# Swapping side chains on a nanobody against a TetR-type protein

Our target is an HTH tetR-type domain-containing protein from Myxococcia: MSLICQSVIMRNPSDPKREAILAASLVQFSRYGYRRTSMADIAKETGSSRASLYSYFENKEEIFRSLSGMLHEQSLAKAESSLKEAASGHPIASCIEEAILGRFTSFHKIVSQSAHGAEIYDENNRLCGELVVSSSARFREMLTKALSAATRAGEIDLRSAGLTAPSAAELIHLSATGLKQHAPDVETLEKRVRSFVRVFFAGLAR

Our starting binder is a nanobody: QVQLVETGGGLVQPGGSLRLSCTASGFTGNPLFMTWYRQAPGKQRELVAVIFEDGSLKNYTDSVRGRFTISRDNTKNMVYLQMNSLKPEDTAVYYCNVGSSSSWGQGTQVTVSS

Predicted structure:
């Protein structure tokens, strides 16, 4: 796990002021754009002194990376909760559909609901590439475990499709990454994910 | 199109309370965050409060912290602002927004005067 991920998870848990700065910064970046927003603008938006802001974050890049880390952790938690429903007897296809949506919907909301969403998307790729890679690896591991369990339970047949649980998880992840491309809203993403999952899991039926 | 309708404003004396409500429509799903802004005469619109989807992350501008409480109802895409201990400097038109949408409602007037 990268130092940035460790900082988000371990160094500043549940600090209300830190969380408030991240929330206000998301609003600022969404409304006015990342490049046009200064530390002074963020301090004003939070109603905090600049000194107080600087006690939490050195610069806006650190704020952006921390915000991205928070959003990734929340999305992974949603995905994990959805996949755990398979142990309660929910069909694996439905659990994976909800996990994909939980993983991607929050960031898609930012991109589609914000005047400067395209800039936020580009900056996330530029500034947070390590975090995106590590978060994606965690998601694929969650999928692998769920697919392995569903295979052992006889619910799906990976071998007849020429797949292992890791290779199926990779296909699902890569496909989901593509499904959000040029989706103008969350509804479009949801429809694409539902159609993809239906077709993918039909191929895994006996 | 996103449409926003703010209600609950009025005239109150200093120290009084009001509860503002906002309904958002024309929006697919639950917004990641919902906000309250205010605009006093001759001033720019300023952020008052923000709340994230699950309610776990909230923020308030310093001038209202401890006096105002933001909440939301995701089943109805509604956001609320409970305003206690109102001061004359809270006098403004209050606006809600969702996901920093470029659409704005008419707002609701809050007037605090002795």

The site is mostly helical. The nanobody's CDR1 loop meets target residues L26, V27 and the stretch from S106 to Q113. CDR2 reaches the target's A23, M70, K78 and K109, and CDR3 lies against its S30 and R31. Numbering is sequential along each chain, with no antibody scheme.

Every structure and binding effect here comes from prediction; none is measured. We build each mutant on the best design so far, the template, and compare the two.

## L32F

We begin in CDR1, where L32 rests against the target's S106, K109 and I110. With phenylalanine in its place, predicted affinity increases greatly, and this mutant becomes the template.

F32 keeps those partners, reaches the target's L26 and L71, and makes a backbone hydrogen bond to its Q113. The ring probably fills hydrophobic space that leucine leaves open.

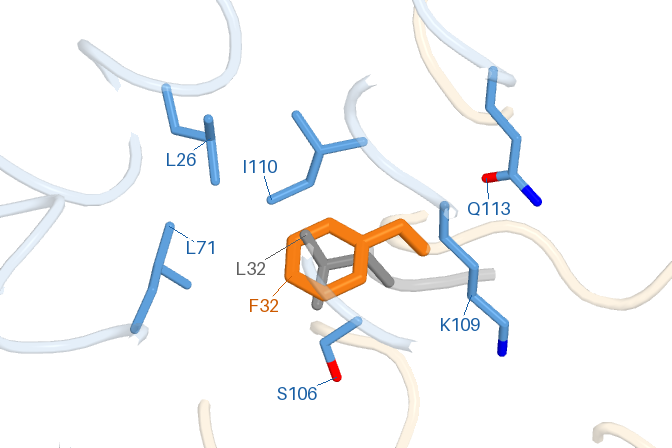
L32F with target L26, L71, S106, K109, I110 and Q113, showing the old side chain in gray, the new in orange and target residues in blue. Throughout, dashed lines are the polar contacts of just the one model drawn; the text follows the consensus of the predictions, so the two can differ.

## G99N

In CDR3, G99 only grazes the target's R31. Swap in asparagine, and predicted affinity is about the same, so we keep the template.

N99 hydrogen-bonds to target Q113, but the pose shifts and CDR1 loses contacts with that same glutamine. Gains and losses may cancel.

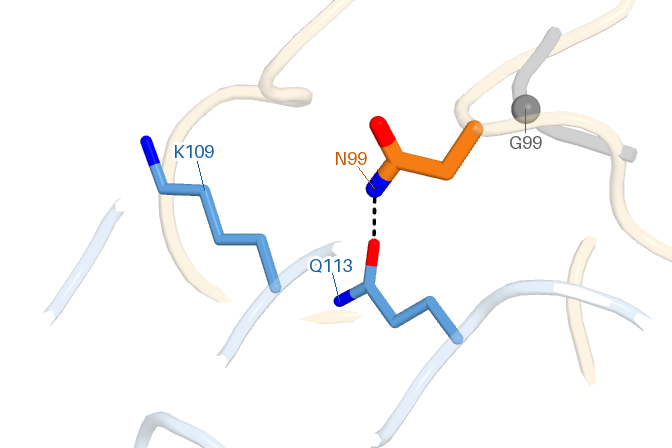
G99N beside target K109 and Q113.

## G99R

Now that glycine at the edge of target R31 becomes arginine. Predicted affinity decreases sharply, and we drop the swap.

R99 touches target Q113, while the binder's F27 loses that contact and its N59 and S100 lose hydrogen bonds. A long, positive side chain may be hard to accommodate near the target's own arginine.

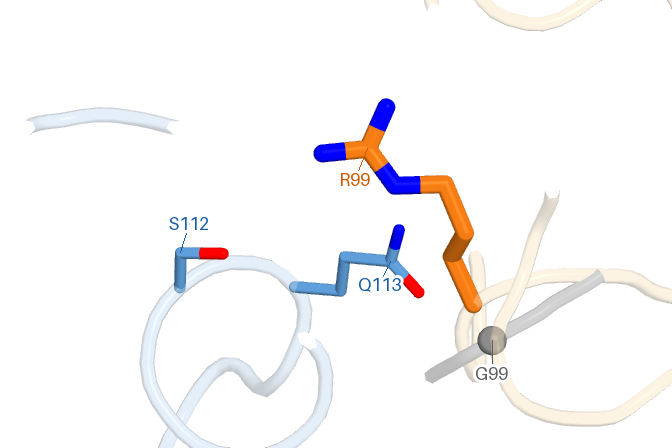
G99R beside target S112 and Q113.

## F52K

Over in CDR2, F52 lies against the target's A23 and L26. Lysine here brings a large decrease in predicted affinity, so the template stands.

The mutant cannot be placed reliably, leaving us no contacts to read. Plausibly, a charge is costly to bury against these nonpolar residues.

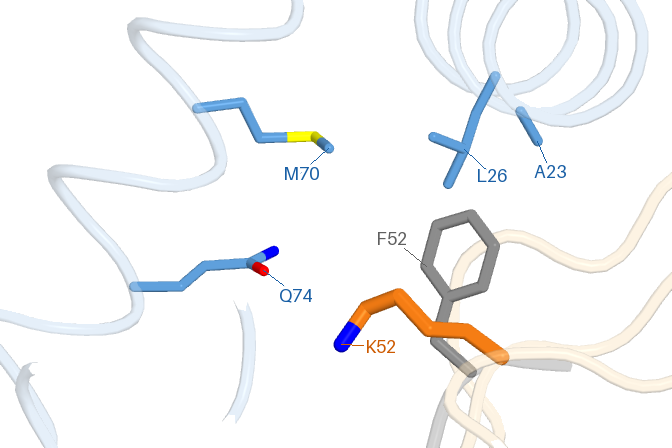
F52K with target A23, L26, M70 and Q74.

## F52W

Take the same phenylalanine, on target A23 and L26, and make it tryptophan. Predicted affinity increases, and we carry W52 forward.

The indole leaves target A23, keeps L26, and adds L67, M70, L71 and Q74. Taken with the lysine result, this suggests a broad, mostly hydrophobic patch that suits a larger ring.

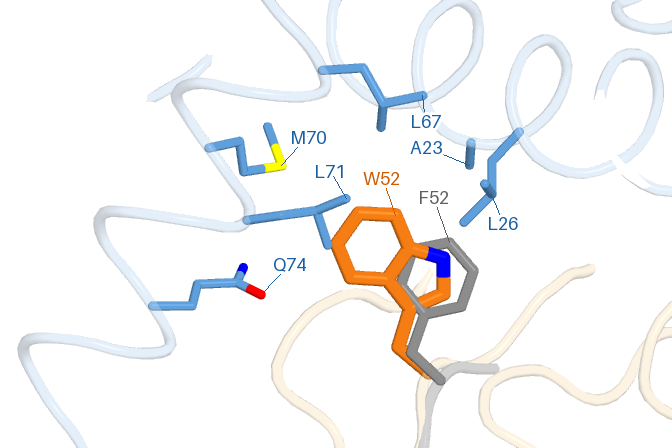
F52W with target A23, L26, L67, M70, L71 and Q74.

## S100G

S100 in CDR3 hydrogen-bonds to the backbone of target V27 and touches S30 and R31. When we cut it back to glycine, predicted affinity hardly moves. The template keeps serine.

G100 only brushes target R31, but the binder's W104 now meets that arginine, perhaps making up for the loss.

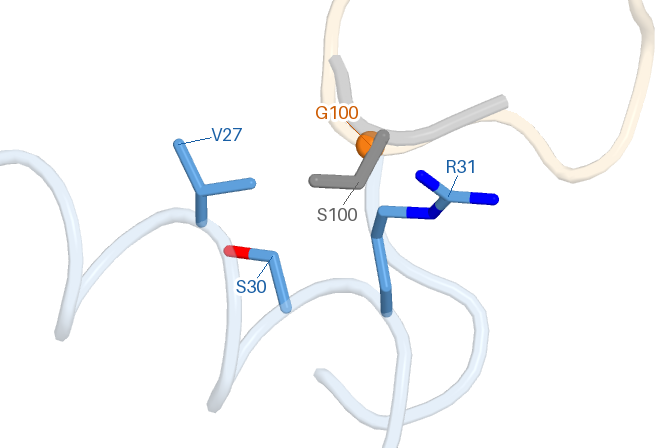
S100G with target V27, S30 and R31.

## N30S

Back in CDR1, we put serine in place of N30, which has a backbone hydrogen bond to target Q113. Predicted affinity holds roughly steady, and N30 stays.

S30 keeps that bond and adds another to target K109. Both use the backbone, which may explain why the side chain matters little.

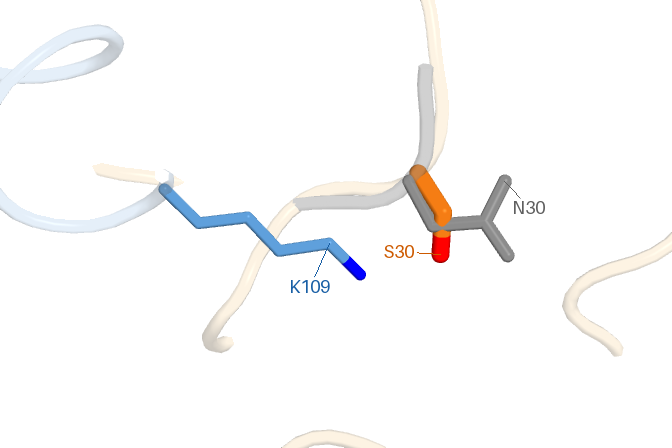
N30S beside target K109.

## E53V

E53 in CDR2 forms salt bridges with the target's K78 and K109 and a hydrogen bond with its S106. What does valine do here? Predicted affinity decreases steeply, so we retain glutamate.

V53 scarcely reaches target K109. Its side chain can neither pair with a charge nor accept a hydrogen bond, and new packing elsewhere apparently cannot compensate.

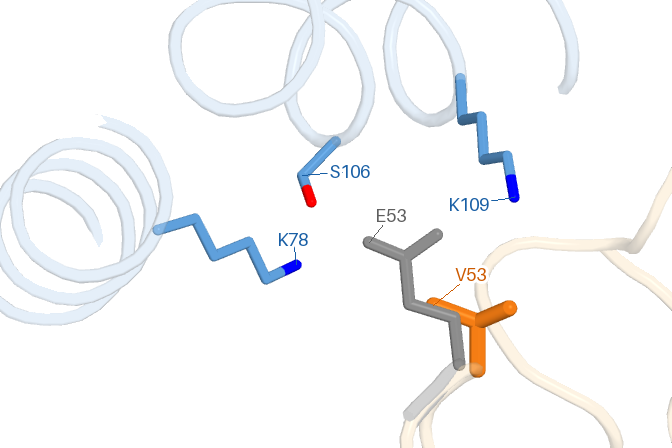
E53V with target K78, S106 and K109.

## F32Q

F32 sits among the target's L26, L71, S106, K109 and I110, and we swap it for glutamine. The decrease in predicted affinity is large, and the template is unchanged.

No dependable pose emerges. A polar amide is probably a poor substitute for a ring among leucines and isoleucine.

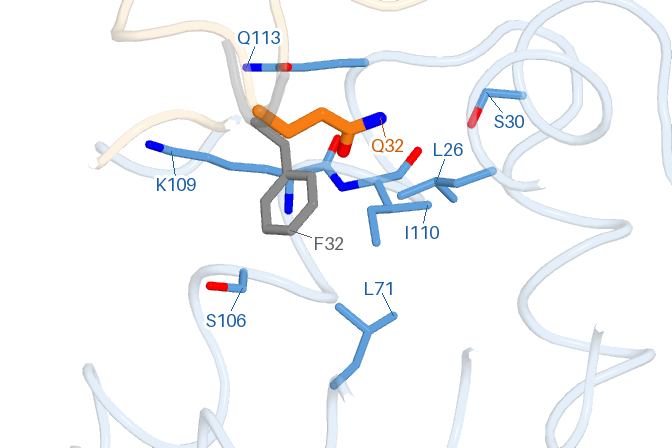
F32Q with target L26, S30, L71, S106, K109, I110 and Q113.

## F27V

Another CDR1 phenylalanine, F27, leans on target Q113. Shrinking it to valine leaves predicted affinity essentially level, and we stay with the template.

V27 has no lasting contact with the target, while the binder's W104 picks up target R31. The ring's contact with glutamine seems to be worth little.

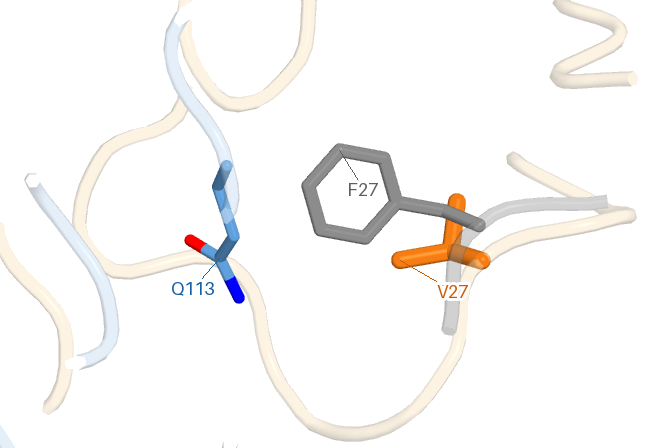
F27V beside target Q113.

## F32L

Now we return F32, with its target neighbors L26, L71, S106, K109 and I110, to the original leucine. Predicted affinity decreases greatly, so phenylalanine remains.

L32 falls short of target L26 and L71. The binder's W52 touches both in the template, yet apparently cannot stand in for the ring at 32.

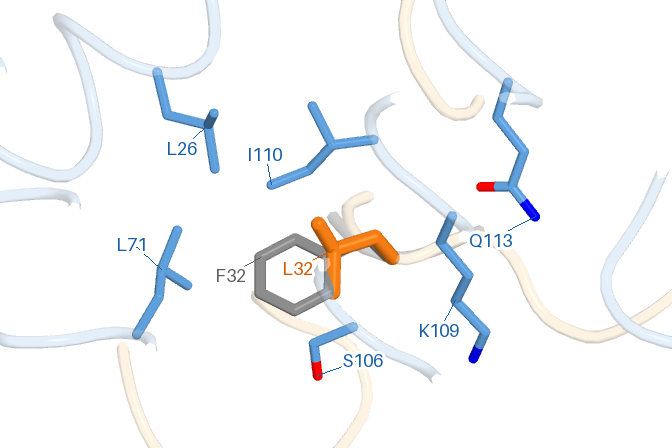
F32L with target L26, L71, S106, K109, I110 and Q113.

## G99V

In the current template, G99 has no stable target contact. We try valine, and predicted affinity increases, giving us a new template.

V99 settles against the target's Q113 and S114, although the binder's S100 lets go of target S30 and R31. A compact, nonpolar group may fit here more easily than asparagine or arginine, though those swaps come from an earlier template.

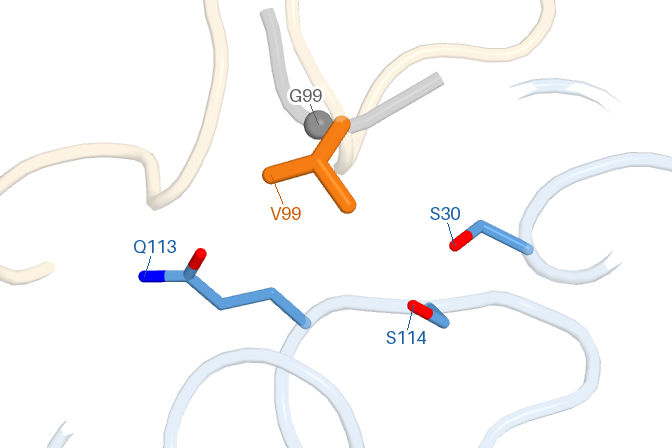
G99V with target S30, Q113 and S114.

## L57D

L57 in CDR2 touches target A23. On swapping it for aspartate, we see a steep decrease in predicted affinity and keep leucine.

D57 gains a hydrogen bond to target Q74, but the binder's W52 loses target L67 and Q74. The new bond probably cannot repay the disturbed packing and the cost of bringing a charge to the interface.

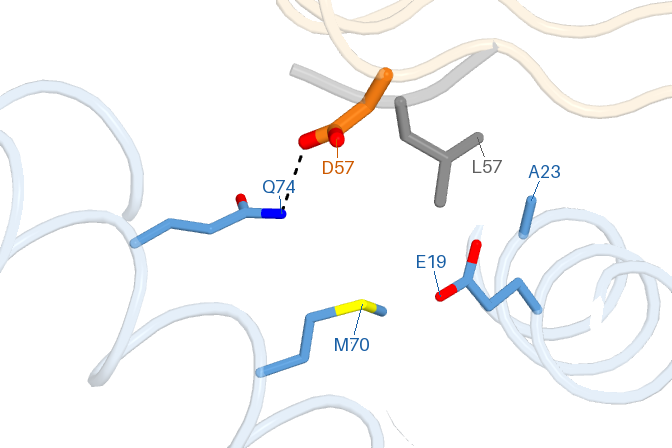
L57D with target E19, A23, M70 and Q74.

## S56I

Next door, the binder's S56 makes only glancing contact with target Q74. With isoleucine, predicted affinity decreases, and serine stays.

I56 finds no consistent partner on the target. The contacts do not explain this loss.

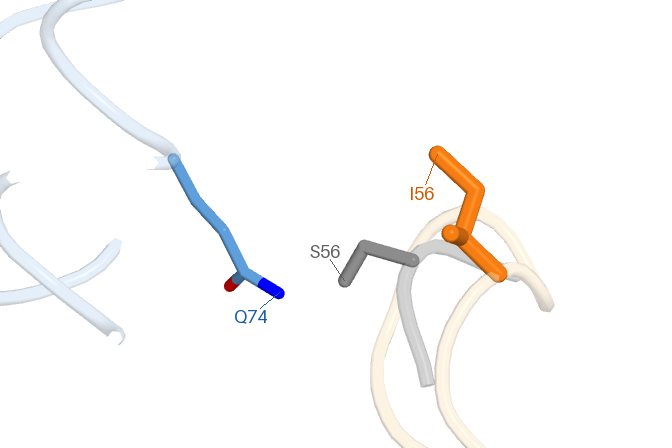
S56I beside target Q74.

## F32S

Here serine replaces F32, which in this template contacts the target's L26, L71, S106 and I110. Predicted affinity decreases sharply, and we discard the swap.

S32 touches target K109 and I110 and keeps the backbone bond to Q113, but misses L26 and L71. As with leucine, failing to reach that pair is the likely cost.

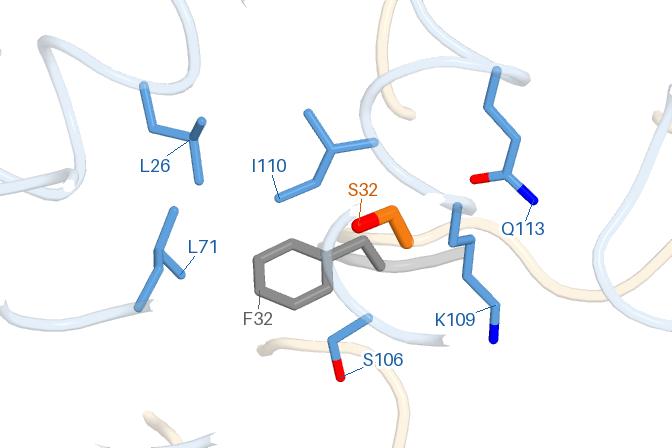
F32S with target L26, L71, S106, K109, I110 and Q113.

## L32F, F52W and G99V together

The best design overall carries these three swaps, and its predicted affinity is far above that of the start.

Here is its sequence: QVQLVETGGGLVQPGGSLRLSCTASGFTGNPFFMTWYRQAPGKQRELVAVIWEDGSLKNYTDSVRGRFTISRDNTKNMVYLQMNSLKPEDTAVYYCNVVSSSSWGQGTQVTVSS

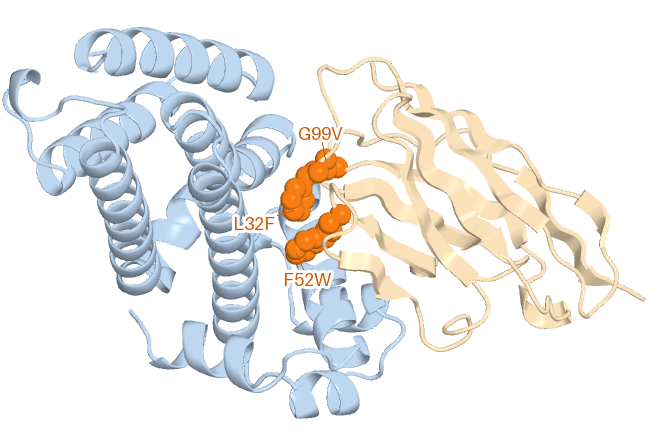
The whole final complex, with the target in pale blue, the binder in pale orange and side chains that differ from the start as orange spheres.

The modelled interface is a confident one and extends into the nanobody's framework, where Y37, Q44 and D62 pair with the target's E45, K44 and K17, respectively. None of our mutants tests those positions.

So what does this target want? The predictions favor two aromatic side chains on the binder, phenylalanine at 32 and tryptophan at 52, sharing the hydrophobic surface around target L26 and L71. They favor glutamate at binder position 53, facing target K78 and K109, along with a compact valine at binder position 99, leucine at 57 and serine at 56. Binder positions 27, 30 and 100 tolerate the smaller residues we try. The predictions advise against smaller or polar side chains at 32, lysine at 52, aspartate at 57, arginine at 99, isoleucine at 56, and trading the carboxylate at 53 for a nonpolar group.